# Substitutions in a nanobody against a DUF7674 protein

The target was a DUF7674 domain-containing protein from Chitinophaga.

Target sequence: MINQYEVPALIEDTVPVLRKALHQFPAVFHIYETVTCLSNYTLQQLRERHYSRAMPCLQLAGRLYERGNAVVKSAIEAHFLPALSAIPVADAVNRIKLYSLIPASLYNQFIQQQLSGHTQINPQ

Starting nanobody, numbered sequentially along its chain: QLQLVESGGGLVQAGGSMRLSCAASRNIDAAIIGWHRQAPGKQRELVAKIGGGRPDYADSVKGRFTISRDNTKNTVYLQMNSLKVEDTAVYYCAAFDYSRIASYWGQGTQVTVSS

Predicted starting complex, target first:
């Protein structure tokens, strides 16, 4: 089980470009800000359609959610998943690419966020 | 409306194999299809999903289960190998339709793995 104190090192190992950002504050004690660094970078790569750069980030978030303790899981739910829900995707081709990249461990929670009050489920 | 119908479930001995099918009532090109399962007394969980890219799997089934789709038949399959007693569950097919932003579920098919 992954604890919140391990998360900054896991992000640096997976996404070395974030090392400088994570060293700007005491990341081991600030799990929400640490996860926000990952989510902002992931969102930027997805908006720019850099899917090969985004995929390791999504996979890491999926592992953190699946194998993390309650604190880590809550950080992913609060600070990573909402960033994915905010991505504007105008056409079906790019939407299927995006949603296909979402790891199985995060997928149900992501879809619930898409459907809960932000989407029409069925016409009456 | 999109209707999903699962088939292929039943009784199988541990170590055995089984293939589930999910037939869709219309084109599913704009959908991600997932197989979910719910064991007695447990929460429903996603075991596999497939969209326009690579399939993805829950850790508990990686290497044993394979999801595939045939868009010409509007059908998604779940090949389950090396089955374990803990795989016993009702298996549901689900679709998230990108063009309608809507989610659809089948009625489920029982899979029972006996020791």
């Amino acid at each position: 089980m992954i604890n919140q104190y391990e998360v900054p090192a896991l992000i640096e190992d997976t996404v070395p470009v974030l090392r400088k950002a994570l060293h700007q504050f005491p990341a081991v004690f600030h799990i929400y800000e640490t996860v926000t660094c990952l989510s902002n970078y992931t969102l930027q790569q997805l908006r720019e359609r850099h899917y090969s750069r985004a995929m390791p980030c999504l996979q890491l978030a999926g592992r953190l959610y699946e194998r993390g303790n309650a604190v880590v899981k809550s950080a992913i739910e609060a600070h990573f998943l909402p960033a994915l829900s905010a991505i504007p995707v105008a056409d079906a081709v790019n939407r299927i690419k995006l949603y296909s990249l979402i790891p199985a461990s995060l997928y149900n929670q992501f879809i619930q966020q898409q459907l809960s009050g932000h989407t029409q489920i069925n016409p009456q | 409306q999109l209707q999903l119908v699962e088939s292929g479930g039943g009784l199988v001995q541990a170590g055995g194999s089984m293939r589930l099918s999910c037939a869709a009532s219309r084109n599913i090109d704009a959908a991600i299809i997932g197989w979910h399962r719910q064991a007695p007394g447990k929460q429903r969980e996603l075991v596999a999903k497939i969209g326009g890219g690579r399939p993805d799997y829950a850790d508990s089934v990686k290497g044993r289960f394979t999801i595939s789709r045939d868009n010409t038949k509007n059908t998604v399959y779940l090949q389950m190998n090396s089955l374990k007693v803990e795989d016993t569950a009702v298996y549901y097919c689900a679709a998230f339709d990108y063009s309608r932003i809507a989610s659809y579920w089948g009625q489920g098919t029982q899979v029972t793995v006996s020791s």

None of these binders was made or assayed; every structure and outcome is a computed prediction.

## Trial 1: Y98R

We begin in the binder's CDR3, where Y98R ranked worse than the starting design, our first incumbent. The tyrosine had rested against target R95, I96 and Y99, whereas the arginine variant could not be placed reliably. A positive charge may have been unwelcome so near target R95.

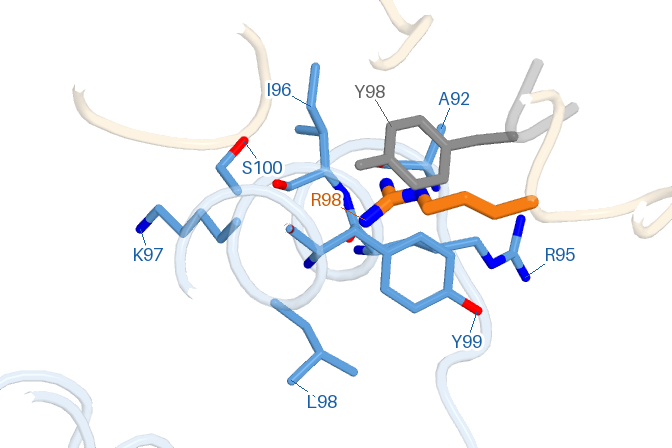
Y98R laid onto the earlier design's pose, with the old side chain gray, the new one orange, and target residues including R95, I96 and Y99 blue. In every panel, a dashed line is a polar contact in that particular model; the discussion ignores those that don't recur across predictions.

## Trial 2: Y98N

At the same position, Y98N left predicted binding about the same, and the incumbent stayed. Asparagine still touched target R95 and Y99, though it no longer reached I96. Apparently a small, neutral side chain could stand in for the aromatic ring.

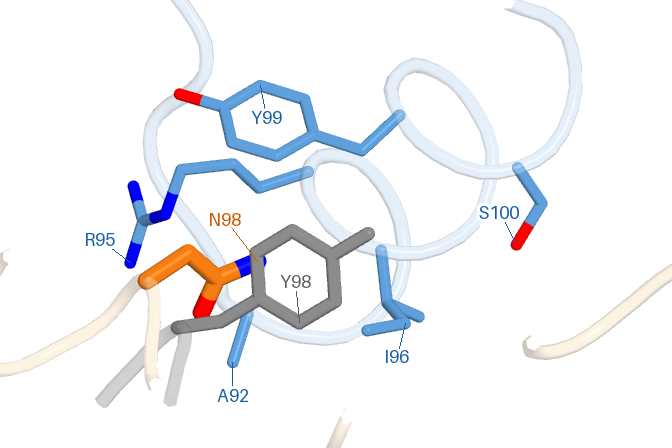
Y98N beside target R95, I96 and Y99.

## Trial 3: F96L and I101L

With two CDR3 substitutions, F96L and I101L, the modelled interaction got weaker. Binder F96 had lain against target Y99, I111 and L115, while binder I101 only grazed L115. The variant gave no dependable pose. Losing the well-packed ring seemed the likelier cause, but this pair alone could not establish that.

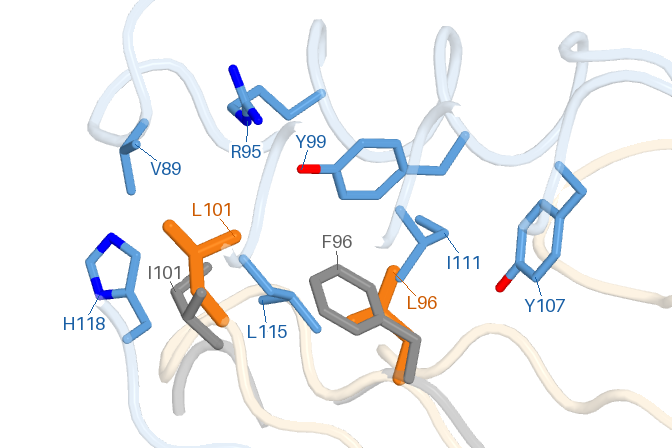
F96L and I101L with target residues including Y99, I111, L115 and H118.

## Trial 4: F96L

On its own, F96L was predicted to diminish binding, so this substitution was enough to do harm. Again the pose was uncertain. Leucine is hydrophobic too, which suggests that the patch at target Y99, I111 and L115 favored the size or flat face of phenylalanine.

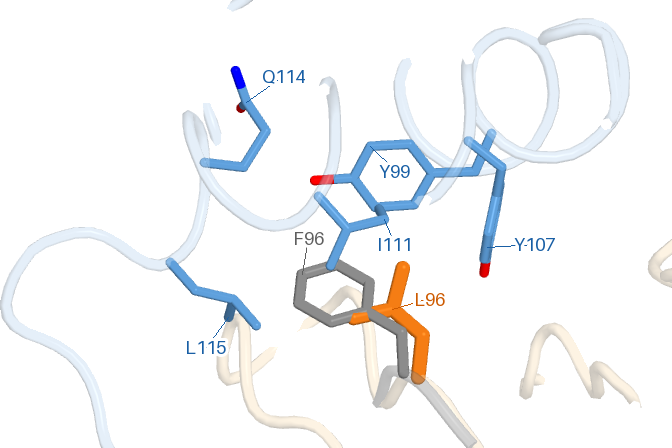
F96L facing target Y99, Y107, I111 and L115.

## Trial 5: A30L and G52D

Pairing A30L in CDR1 with G52D in CDR2 was predicted to boost binding greatly. Alanine had made no consistent contact, but leucine reached target A92 and V93. Aspartate preserved glycine's backbone hydrogen bond to target S100, added another bond to that serine, and settled against target I96 and K97. Elsewhere, binder R54 met target L101, and binder Y98 let go of target I96.

Both larger side chains plausibly filled unused space, with the acid also suiting the nearby lysine, though the credit could not be divided. Both were carried forward in the new incumbent.

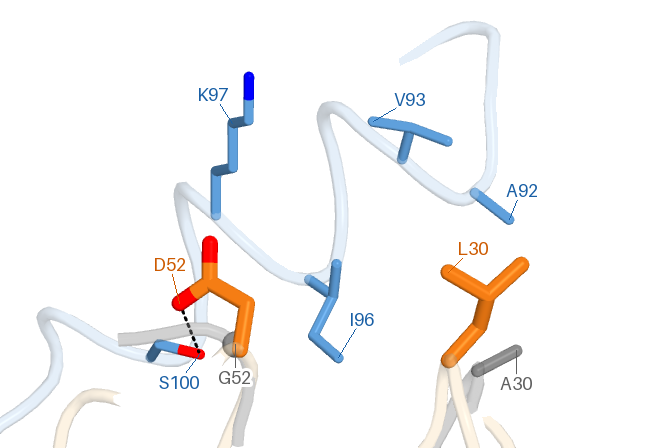
A30L and G52D with target A92, V93, I96, K97 and S100.

## Trial 6: S99E

Back in CDR3, S99E ranked better and joined the incumbent. Serine had lacked a steady partner, and glutamate just brushed target R95. Attraction between opposite charges may have helped, but the contacts explained little, especially as binder D52 lost its packing with target K97 and its added hydrogen bond to target S100.

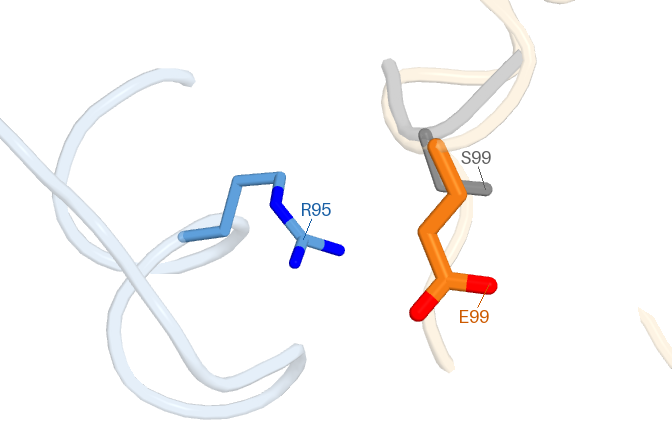
S99E near target R95.

## Trial 7: D56M and I101M

Together, D56M in CDR2 and I101M in CDR3 were expected to reduce affinity sharply. Binder D56 had hydrogen-bonded to the backbone of target A104; methionine instead lay along target L101, I102 and P103. At binder position 101, methionine kept target Q114 and H118 but lost L115. New nonpolar contacts may have been poor compensation for the hydrogen bond, although neither substitution was tried alone.

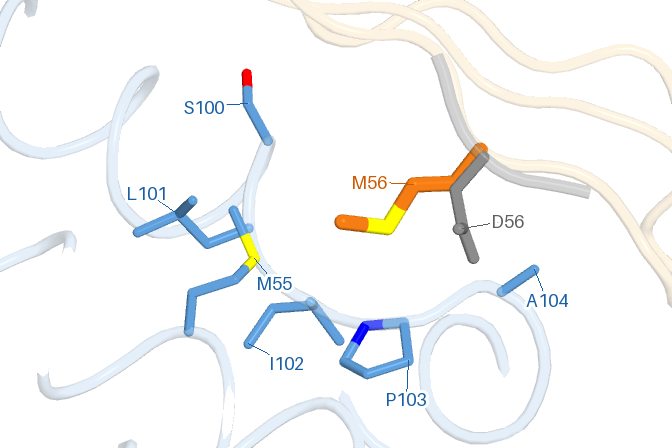
D56M beside target L101, I102, P103 and A104.

## Trial 8: I101N

I101N ranked about level with the incumbent and was not kept. Isoleucine had leaned on target Q114, L115 and H118. Asparagine stayed against the latter two and hydrogen-bonded to the backbone of Q114, so a polar bond may have offset the loss of hydrophobic surface.

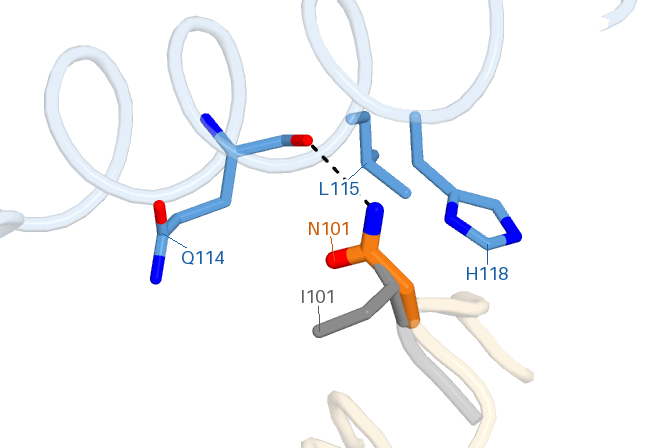
I101N among target Q114, L115 and H118.

## Trial 9: Y57Q and E99W

The modelled interaction became much weaker with Y57Q in CDR2 and E99W in CDR3. Binder position 57 skimmed target A104 both before and after. Tryptophan exchanged glutamate's light contact with target R95 for packing against target A90, and binder Y98 lost a hydrogen bond to target Y107. Removing the acid may have cost a favorable attraction, but the tyrosine at 57 could also have been supporting the nanobody's own structure.

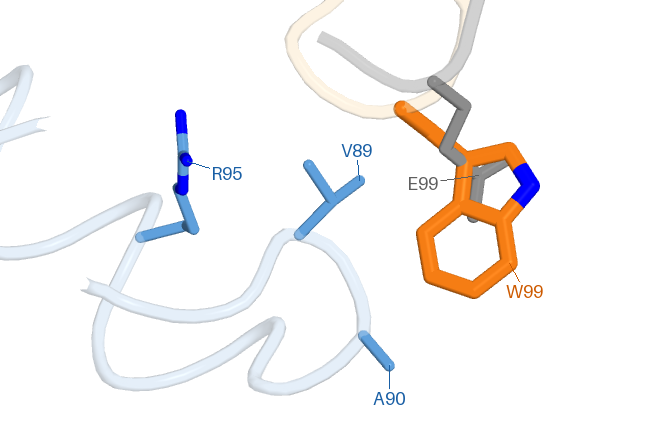
E99W with target V89, A90 and R95.

## Trial 10: D56L and F96Q

The combination of D56L and F96Q ranked far worse, and no trustworthy pose emerged. In the incumbent, binder D56 bonded to the backbone of target A104, and binder F96 sat against target I111, Q114 and L115. Leucine's side chain cannot form that bond, and glutamine is a polar substitute for an aromatic ring, so either could have been responsible.

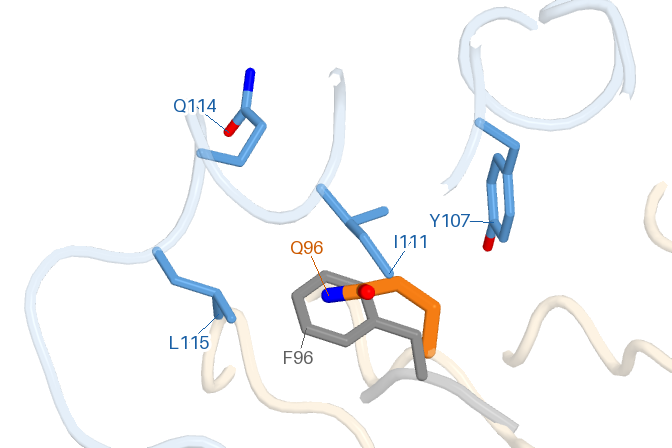
F96Q with target Y107, I111, Q114 and L115.

## Trial 11: R54I

In CDR2, R54I made little difference to expected affinity, and the incumbent stood. Arginine had touched target M55, while isoleucine touched target S100, suggesting that the positive charge was dispensable. Notice also that binder L46 lost its contact with target N108 at no evident cost.

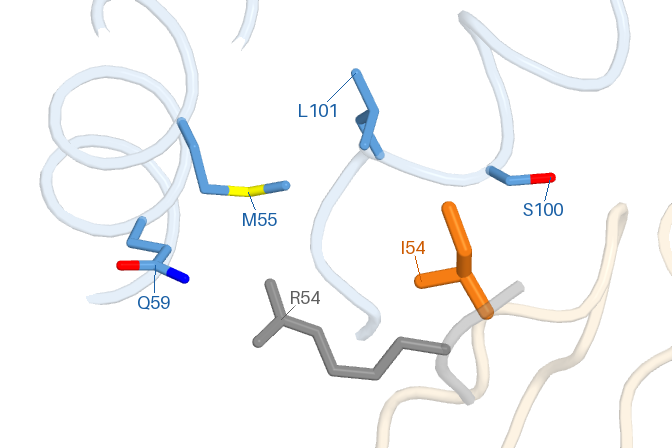
R54I with target M55, Q59, S100 and L101.

## Trial 12: S103P

S103P, in CDR3, was predicted to diminish binding severely. Serine had made only glancing contact with target I111 and L115, and proline made no lasting contact, a small change for so large an effect. Farther away, binder K49 slipped off target A104 and binder D52 off target I96, while binder Y98 gained a backbone hydrogen bond to target R95. Proline restricts the backbone and removes its amide hydrogen, so it may have altered how the nanobody sat.

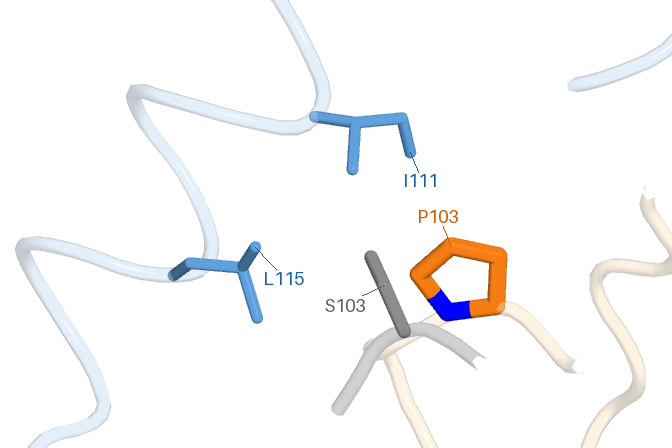
S103P near target I111 and L115.

## Trial 13: F96L

Tried again on the current incumbent, F96L ranked far worse. Phenylalanine had covered target I111, Q114 and L115; leucine held I111 and touched target Y99 but gave up Q114 and L115. The hydrogen bond from binder Y98 to target Y107 also disappeared. In both backgrounds, then, the smaller side chain seemed unable to replace the ring.

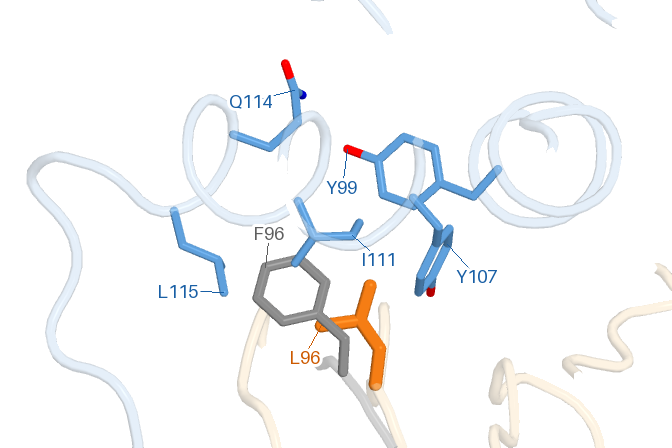
F96L among target Y99, I111, Q114 and L115.

## Trial 14: K49M

A steep drop in affinity was expected from the CDR2 substitution K49M. The lysine had hydrogen-bonded to the backbone of target Y99, S100 and I102 while lying against target A104 and Y107. With methionine, the binder's placement was uncertain. Methionine offers a similarly long chain but no ammonium group, so the likely loss was the bonding to carbonyls exposed where a target helix ends.

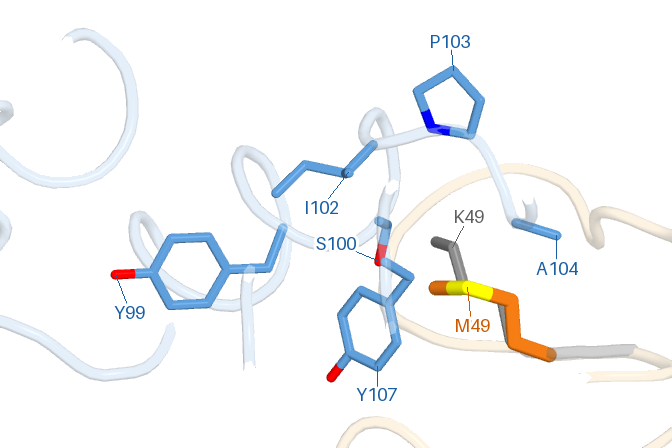
K49M laid onto the earlier design's pose, with target Y99, S100, I102 and Y107.

## Trial 15: D56N and F96H

D56N with F96H made the modelled interaction far weaker. Asparagine remained against target A104 but lost the hydrogen bond to its backbone. Histidine contacted target Y107, I111 and L115, leaving Q114. Both substitutions roughly preserved shape, which hinted that the charge of binder D56, the hydrophobicity of binder F96, or both mattered.

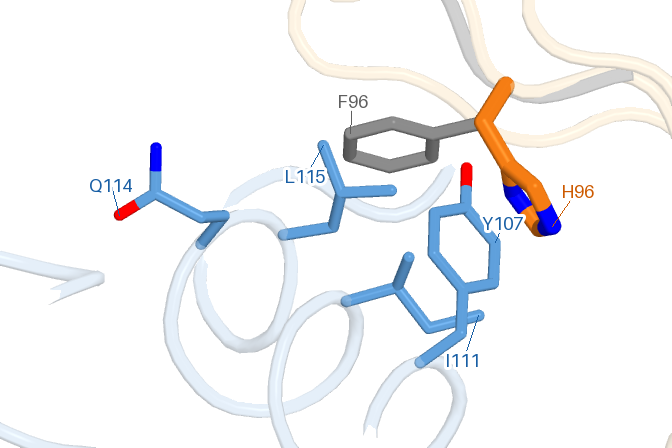
F96H facing target Y107, I111, Q114 and L115.

## Trial 16: R54K and E99P

R54K and E99P together ranked far worse. Binder R54 had touched target M55 and binder E99 had grazed target R95; neither replacement found a stable partner. Since position 54 had tolerated isoleucine, suspicion fell on the proline, which removed a negative charge and constrained CDR3, though it was never tried separately.

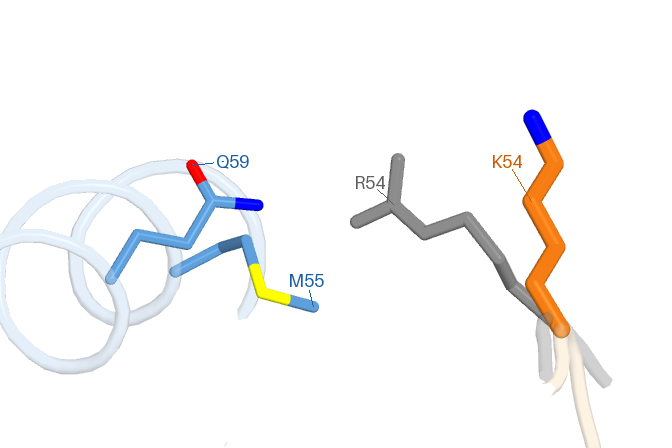
R54K near target M55 and Q59.

## Trial 17: L30N and I101N

Introducing L30N and I101N was expected to reduce affinity substantially. Binder L30 had rested on target A92, whereas asparagine there scarcely reached target I96. Binder N101 bonded to the backbone of target Q114, this time without packing against L115 or H118. Because I101N alone had been neutral in this same incumbent, losing the hydrophobic leucine was the probable cause, although the two substitutions might have interacted.

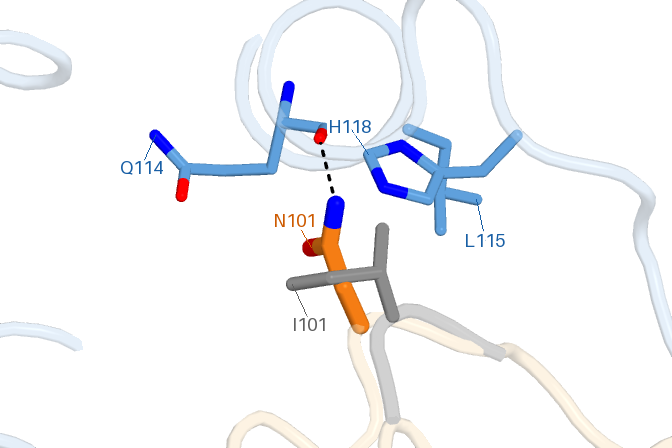
I101N beside target Q114, L115 and H118.

## Trial 18: I32L

In CDR1, I32L was predicted to diminish binding markedly. Both isomers lay against target Y99 and Y107, so the direct contacts did not explain the result. Binder Y98 did lose its hydrogen bond to target Y107, and moving the side chain's branch point may have disturbed a close fit against the target's tyrosines.

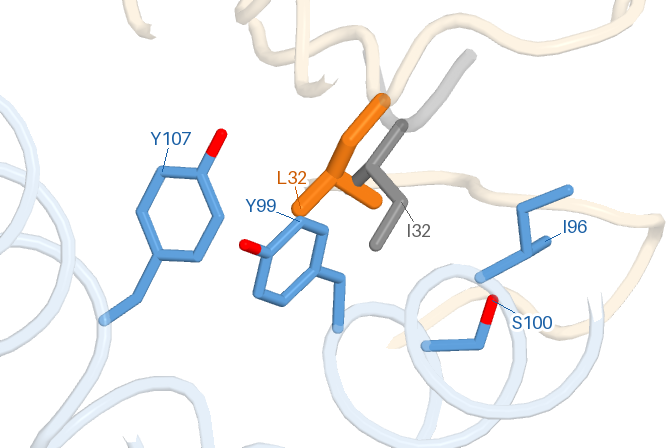
I32L with target I96, Y99, S100 and Y107.

## Trial 19: Y98V

With Y98V, the modelled interaction got stronger, and the variant became the incumbent. Tyrosine had touched target R95 and Y99 and hydrogen-bonded to target Y107. Valine gave up that bond but nestled among target A92, R95, I96 and Y99, with its backbone bonding to R95. Binder D52 regained its contact with target K97 and its extra bond to target S100, while binder K49 lost its bond to target Y99.

A compact hydrophobic residue may have let the loop sit more snugly. That would fit the earlier trials, in which small but polar asparagine brought no gain and long, charged arginine ranked worse.

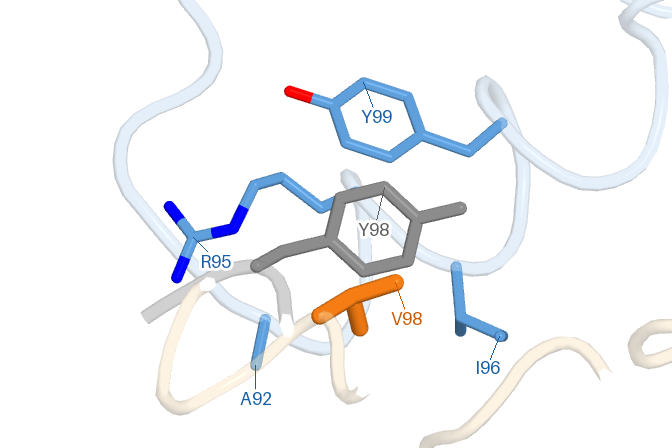
Y98V, with the old binder laid onto the new pose, beside target A92, R95, I96 and Y99.

## The resulting design and the target's preferences

The best design overall carried A30L, G52D, Y98V and S99E. It ranked far better than the start, and its interface was predicted with confidence.

Final sequence: QLQLVESGGGLVQAGGSMRLSCAASRNIDLAIIGWHRQAPGKQRELVAKIGDGRPDYADSVKGRFTISRDNTKNTVYLQMNSLKVEDTAVYYCAAFDVERIASYWGQGTQVTVSS

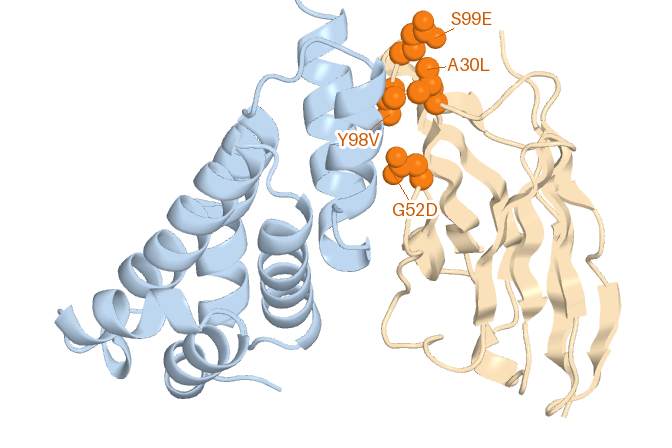
The whole final complex, with the target pale blue, the binder pale orange, and side chains that differ from the start as orange spheres.

So what did this target want? On its helical surface, the predictions favored hydrophobic side chains of particular shapes: binder F96 against target Y99, I111 and L115, binder I32 against target Y99 and Y107, and a compact binder V98 near target R95 and I96. Leucine at binder position 30 probably helped by extending that coverage to target A92.

Around the target's loop at I102 and P103, they favored charged hydrogen-bonding partners: binder K49 for the backbone of target S100 and I102, and probably binder D56 for target A104 and binder D52 for target S100, although those two positions were only changed in pairs. An acid was also preferred at binder position 99, while positions 54 and 101 allowed some variety.

The predictions argued against leucine at binder positions 32 and 96, methionine at 49, arginine at 98, and proline at 103 and perhaps 99. Above all, they favored preserving exact shape at the hydrophobic contacts, where even a conservative substitution could be costly.